Target, a lipoyl-binding domain-containing protein from an unclassified Planctomycetota bacterium (possibly a single domain of it): MPELGIEDQPIVVSLWLVEQGSRVAEGEPLLEVLAGPATVDLPAPADGVLIEKLVEEDDPLVVGQRLAVIESD

Starting binder, a 126-residue nanobody (VHH): DVQLVESGGGLVQAGGSLRLSCAASGFTFSTAFMYWGRQAPGKGREWVSGITRRGRPFAYASSVKGRFTISRDNAKNTLYLQMNNLKPEDTALYYCVKLKSSGRHGRHFDDDFDYWGQGTQVTVSS

Predicted structure:
């Protein structure tokens, strides 16, 4: 069975909402993505510092794609 | 002011092709994600396809996948939809759509098409 009705379509990076090197809080929106017509914000999984962005705006994303490196507190 | 003007619609026999255009003005076209949407008689609005800022198609409705191709020409501020192997069920008013810009604190999760044109009619006869 397909996992989701929309995974035939790429999800794309719309906008980074924080800068590399910034402190982030758990739950803080980090990255806006587009999934078909829907806009979704992806949150920080923990408090910490955003060390590295692994994707850039306009990039297609796949399931399991790594997006960022966060050094957690 | 944002303006989106669709053209290229018309009456076509089933199996035929049409190419829709959308002339955009009033914003920096190359920085916007763009979509085509459509509304068939008596039905709600449905999305058709989306394209990234740099011209990578990223979404097609399953009903049109393999038959329609979205593209853009950023030098001409124009969005296109190539429609091949048209079917009667493709009959609809087709809209060029610019999504509302995301603001960090003003973004709403209720997506609506704040900037869209008047549409161009496509009618596919059997």
């Amino acid at each position: 069975m397909p996992e989701l009705g929309i995974e035939d379509q790429p999800i794309v990076v719309s906008l980074w909402l924080v800068e590399q090197g910034s402190r982030v809080a758990e739950g803080e929106p980090l990255l806006e993505v587009l999934a078909g017509p829907a806009t979704v914000d992806l949150p920080a999984p923990a408090d910490g510092v955003l060390i590295e962005k692994l994707v850039e705006e306009d990039d297609p994303l796949v399931v399991g794609q790594r997006l960022a490196v966060i050094e957690s507190d | 002011d944002v303006q989106l003007v669709e053209s290229g619609g018309g009456l076509v026999q089933a199996g035929g092709s049409l190419r829709l255009s959308c002339a955009a003005s009033g914003f920096t076209f190359s920085t916007a994600f763009m979509y085509w949407g459509r509304q068939a008689p008596g039905k709600g609005r449905e999305w058709v396809s989306g394209i990234t800022r740099r011209g990578r198609p990223f979404a097609y409705a399953s009903s049109v996948k393999g038959r329609f191709t979205i593209s853009r020409d950023n030098a001409k501020n124009t969005l296109y939809l190539q429609m091949n192997n048209l079917k009667p069920e493709d009959t609809a008013l087709y809209y060029c759509v610019k999504l509302k810009s995301s603001g960090r604190h003003g973004r709403h999760f209720d997506d609506d098409f704040d900037y869209w044109g008047q549409g161009t009619q496509v009618t596919v006869s059997s």

The site comprises target strand residues V12, V13, S14, L15, E32, L34, A38, T39 and D41, together with loop residues E7, Q9, P10, L17, G36, P37, E57, D58 and P60. All structures and effects on binding described here are computed estimates, presumably reasonable, and none has been measured. Numbering is sequential along each chain rather than by an antibody scheme, and every change is in the binder. The starting design, whose placement on the target is uncertain, serves as the initial running best.

The first candidate carries S102R in CDR3, and its predicted affinity improves on that of the starting design. The serine has no reliable contacts for comparison, but the arginine lies against target L15 and L17 and forms salt bridges with target E32 and D41. Its aliphatic stem and charged tip plausibly suit this pairing of leucines and carboxylates. S102R is carried forward.

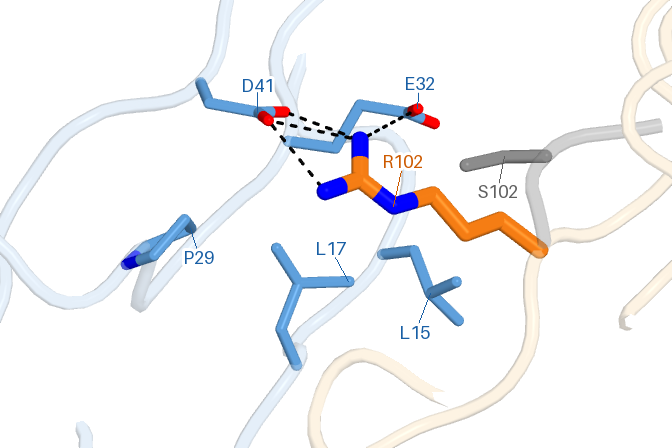
S102R beside target L15, L17, E32 and D41, with the old side chain in gray, the new one in orange and target residues in blue. The close-ups each come from a single predicted structure, whose polar contacts are dashed; the discussion ignores those that don't recur across predictions.

With T52L in CDR2, predicted engagement of the target wanes. The threonine only grazes target V12 and D58, and the leucine variant cannot be placed with confidence. A larger, wholly nonpolar side chain may fit poorly beside the aspartate, although no contacts are available to show this. T52 stays.

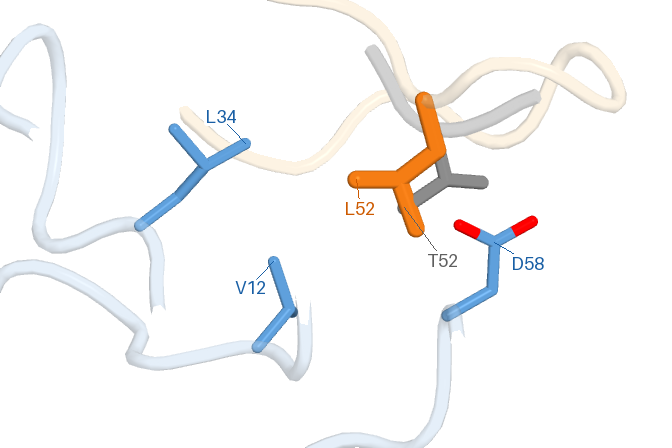
T52L with target V12, L34 and D58.

In the presence of Y35K/L99V, modelled binding appears diminished. In the running best, Y35 of CDR1 rests on target G36 and P37 and hydrogen-bonds to the G36 backbone, while L99 of CDR3 meets target L34. The candidate has no dependable pose. Losing the ring and shortening the leucine could each remove useful surface, and neither change is kept.

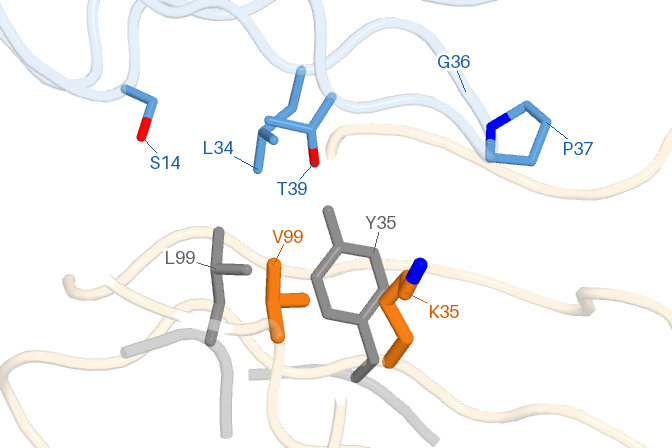
Y35K/L99V with target L34, G36, P37 and T39.

The binder bearing L99R/G103R, both in CDR3, is predicted to engage the target more tightly than the running best does. Position 99 trades its nonpolar contact with target L34 for hydrogen bonds to target T39 and the backbone of target P37. Position 103 makes no consistent contact as either residue, and binder F109 gains contact with target L17. The new hydrogen bonds are a plausible source of the gain, but the changes are not tested separately. Both are carried forward.

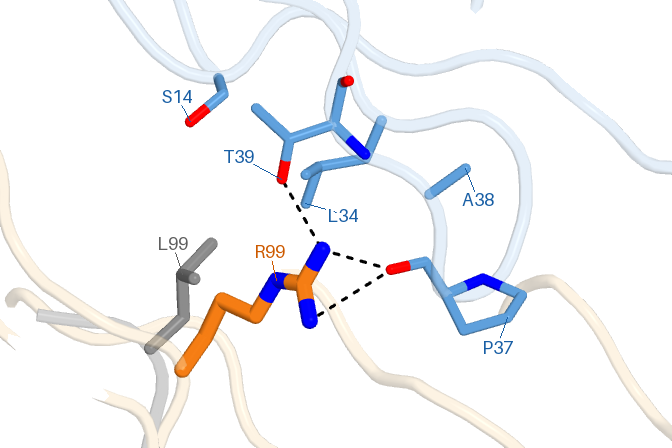
L99R with target L34, P37, A38 and T39.

For R53H in CDR2, the computed affinity shows a steep decline from the running best. The arginine hydrogen-bonds to the backbone of target S14 and holds target D58 through packing, a salt bridge and a hydrogen bond from its own backbone. With histidine, the binder's position becomes uncertain. This shorter, mostly neutral side chain probably cannot supply the same reach and charge, and R53 is retained.

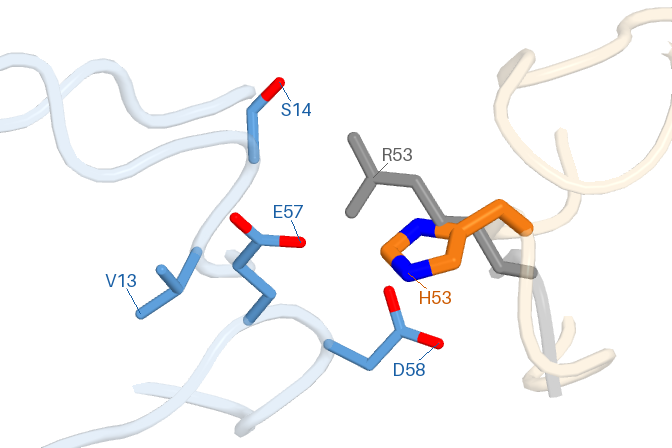
R53H with target S14, E57 and D58.

Predicted engagement of the target by the A59Y variant intensifies. At this CDR2 position alanine reaches only target G36, whereas tyrosine covers target P37 as well. Aromatic rings pack well against proline and the exposed backbone of glycine, which may account for the gain. A59Y joins the running best.

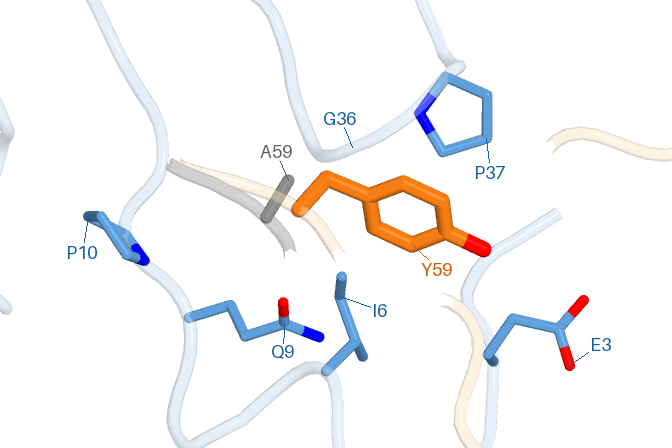
A59Y with target Q9, G36 and P37.

In the presence of Y59L, modelled binding appears greatly diminished. Leucine still touches target G36 and P37, so the contacts at this position do not explain the loss. Elsewhere, binder Y35 ceases to pack on target G36 and binder T52 on target V12, while binder R104 gains a hydrogen bond to the backbone of target L17. The flat ring may help seat the surrounding interface in a way that a branched chain cannot. Y59 stays.

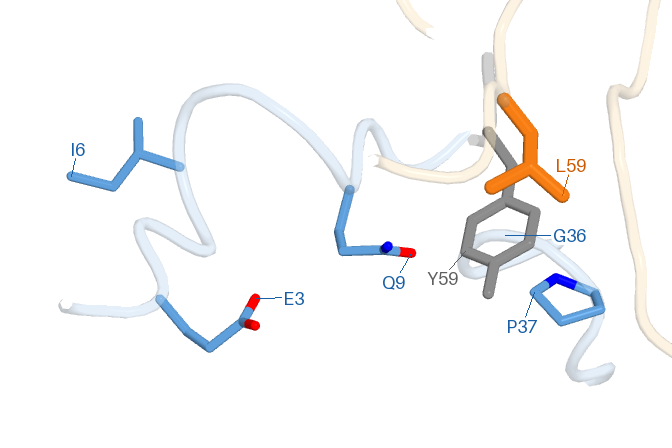
Y59L with target Q9, G36 and P37.

The binder bearing Y35R/R54K is expected to engage the target far less tightly than the running best does. R35 merely brushes the target from L34 to T39, without the tyrosine's hydrogen bond and packing. In CDR2, K54 keeps the backbone hydrogen bond to target D58 but loses the arginine's packing and salt bridge there, along with its hydrogen bond to the backbone of target E57.

The pose also shifts, parting binder F58 from target G36 and breaking the bond from binder R99 to target P37. New salt bridges, from binder R99 to target E32 and from binder R104 and R107 to target E28, evidently do not compensate. Both changes are discarded.

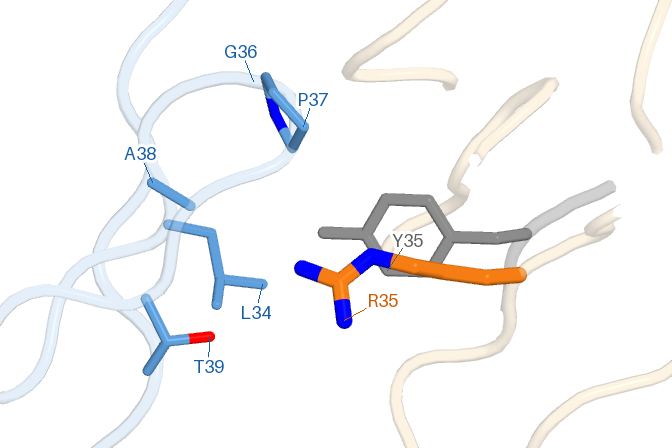
Y35R with target L34, G36, P37, A38 and T39.

For T52S/R53S, predicted affinity falls far below that of the running best. Both serines hydrogen-bond to target D58, but the threonine's packing on target V12 and D58 disappears, as do the arginine's salt bridge, packing and bond to the backbone of target S14. Small hydroxyl side chains seem a poor substitute for that coverage and charge, and the pair is not adopted.

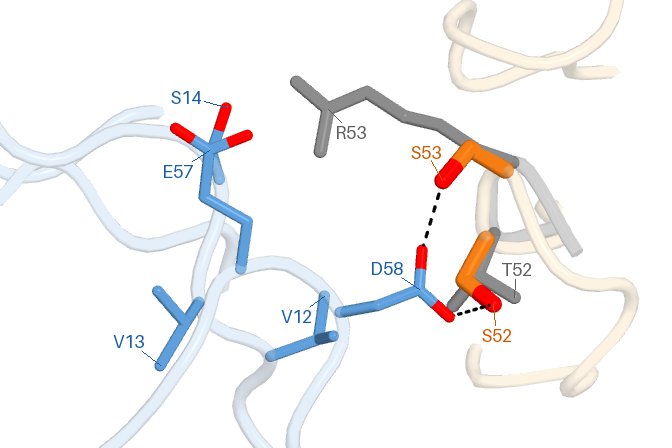
T52S/R53S with target V12, S14, E57 and D58.

With F33K in CDR1, computed engagement of the target wanes sharply. The phenylalanine spans target V12, S14, L34 and D58, whereas the lysine forms a salt bridge with target E32 and lies along target L34 and T39. The binder moves, and despite some new contacts, its Y35 loses hold of target G36 and its T52 leaves target V12. A broad nonpolar ring probably anchors this strand surface better than a flexible charged chain, so F33 remains.

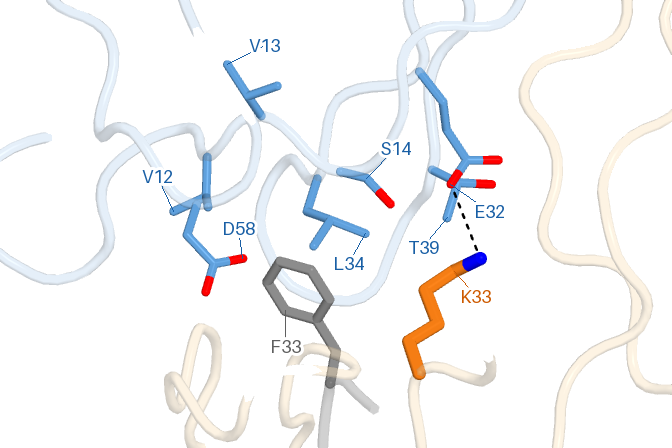
F33K with target V12, S14, E32, L34, T39 and D58.

In the presence of R102L/G106Y, both in CDR3, predicted binding appears diminished. L102 only skims target L15, L17 and E32, and the salt bridges to target E32 and D41 are gone. Neither glycine nor tyrosine at 106 touches the target consistently. The lost charge is the likelier cause, though an indirect effect of G106Y is not excluded. Neither change is kept.

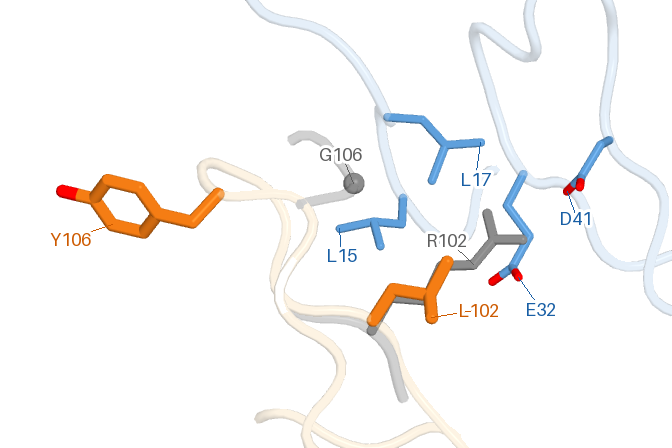
R102L/G106Y with target L15, L17, E32 and D41.

The binder bearing R102W is predicted to engage the target less tightly than the running best does. Tryptophan rests on target L15 but gives up the arginine's contact with target L17 and its salt bridges with target E32 and D41. This isolated change suggests that bulk alone cannot replace positive charge here. R102 stays.

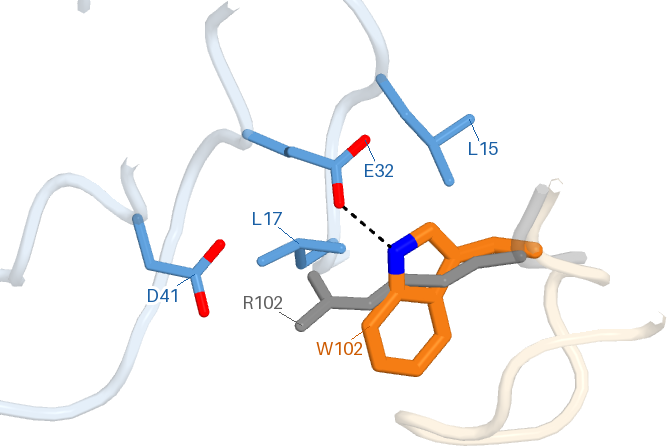
R102W with target L15, L17, E32 and D41.

For Y59A/R102S, which restores two starting residues, the computed affinity declines steeply. A59 touches target G36 but no longer P37, and S102 makes no lasting contact. Binder R99 gains packing on target L34 and binder D112 a hydrogen bond to target T39, while binder F33 loses target D58. The result agrees with the earlier predicted gains from A59Y and S102R individually, and both of those are retained.

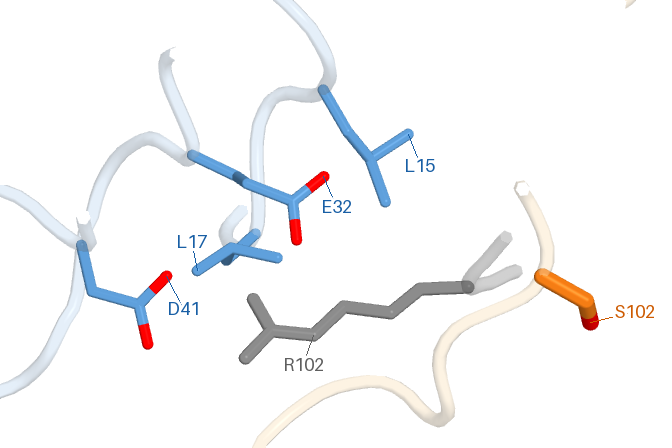
R102S with target L15, L17, E32 and D41.

Modelled engagement of the target by the F33P/H105R variant weakens greatly. Of the phenylalanine's partners, proline keeps only target L34. In CDR3, H105 lies against target E19, whereas R105 scarcely reaches target L17. Binder T52 gains a hydrogen bond to target D58, but binder Y35 loses its contacts with target G36 and P37. Proline may both remove a packing surface and distort CDR1, although H105R could contribute. The pair is dropped.

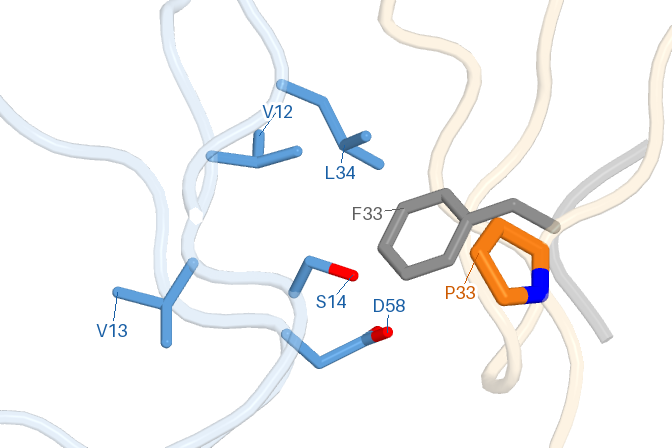
F33P with target V12, S14, L34 and D58.

In the presence of Y59A/H105G, predicted binding appears much diminished. Alanine again leaves target P37 uncovered, and G105 exchanges the histidine's contact with target E19 for a glancing approach to target W16 and L17. Binder F33 also loses target D58, and binder F58 loses target G36. The outcome fits a preference for tyrosine at 59, but the share due to H105G is unresolved. The running best is unchanged.

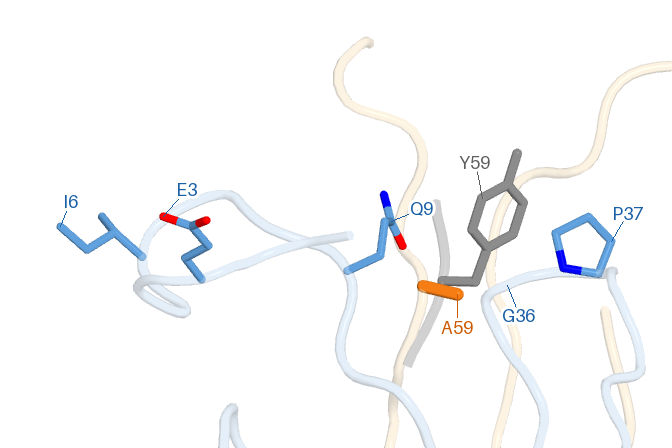
Y59A with target Q9, G36 and P37.

The binder bearing A32Y/F113W is expected to engage the target more tightly than the running best does. Neither position 32 in CDR1 nor position 113 in CDR3 contacts the target steadily, before or after, so direct contacts do not explain the gain. The larger rings might support the binding loops from within the nanobody, but this is conjecture. Both changes are carried forward.

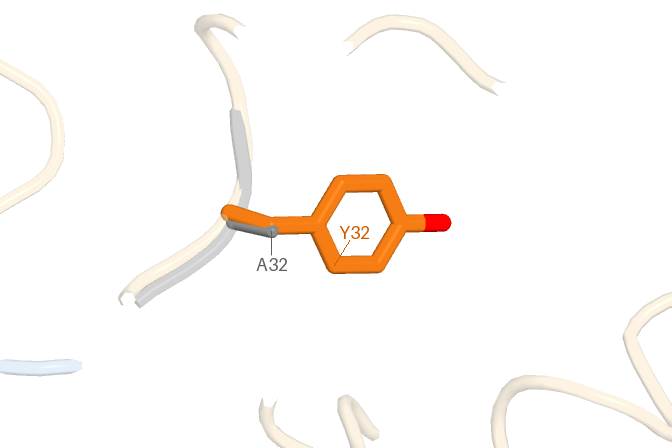
A32Y, with no target residue close enough to be drawn.

For F33H/R99F, predicted affinity drops far below that of the running best. H33 still packs on target S14 and L34 and adds a hydrogen bond to S14, but loses target V12. F99 rests on target L34 and T39 in place of the arginine's hydrogen bonds to target P37 and T39. Binder T52 and R56 gain hydrogen bonds to target D58, while binder R53 loosens its hold there and binder Y35 stops packing on target G36. Swapping polar and nonpolar roles seems to suit the site poorly, though neither change can be blamed alone. Neither is kept.

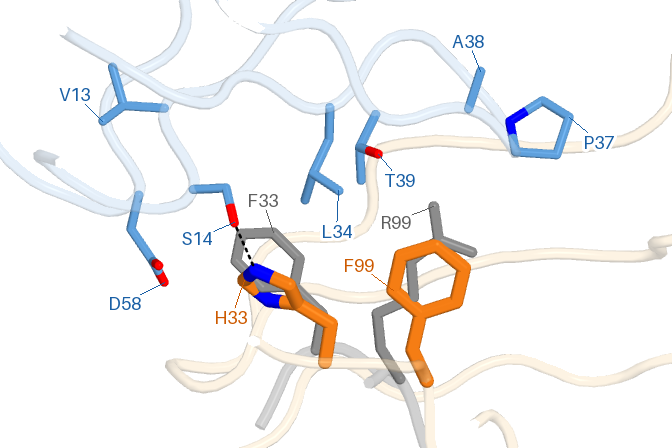
F33H/R99F with target S14, L34, P37, T39 and D58.

The best design overall carries A32Y/A59Y/L99R/S102R/G103R/F113W. It is predicted to bind far better than the starting design, through a confidently modelled interface. Its sequence is: DVQLVESGGGLVQAGGSLRLSCAASGFTFSTYFMYWGRQAPGKGREWVSGITRRGRPFYYASSVKGRFTISRDNAKNTLYLQMNNLKPEDTALYYCVKRKSRRRHGRHFDDDWDYWGQGTQVTVSS

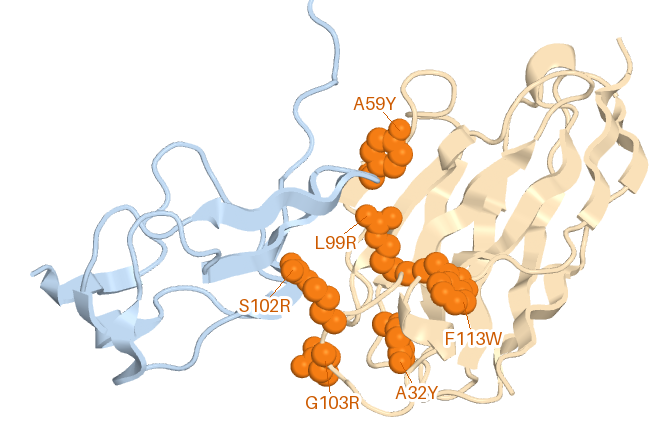
The final complex, with the target in pale blue, the binder in pale orange and side chains that differ from the start as orange spheres.

For this target, the predictions favor aromatic residues over the uncharged part of the site. Binder F33 covers target V12, S14 and L34, and binder F58 covers target V12, L34 and G36. Tyrosines at binder positions 35 and 59 lie against target G36 and P37, with Y35 also bonding to the G36 backbone. In the framework, binder W47 packs on target P37, and the backbone of binder Y60 hydrogen-bonds to target Q9. A compact threonine at binder position 52 suits the space beside target V12 and D58.

Around this core, the predictions favor arginines. Binder R53 forms salt bridges with target E57 and D58 and bonds to the backbone of target S14, with binder R54 also holding D58. Binder R102 pairs with target E32 and D41, and binder R99 hydrogen-bonds to target T39 and the P37 backbone. In the final model, binder R103 also reaches target L15 and E57, although its separate value is untested. Binder Y32 and W113 are favored as a pair, without direct contact.

The changes the predictions disfavor are lysine at binder position 33, leucine at 52 or 59, and loss of the arginine at 53 or 102. Every candidate that replaces binder Y35 or R99 also fares worse, though always alongside a second change. New salt bridges or hydrogen bonds do not appear to repay the loss of aromatic packing on target V12, G36 and P37.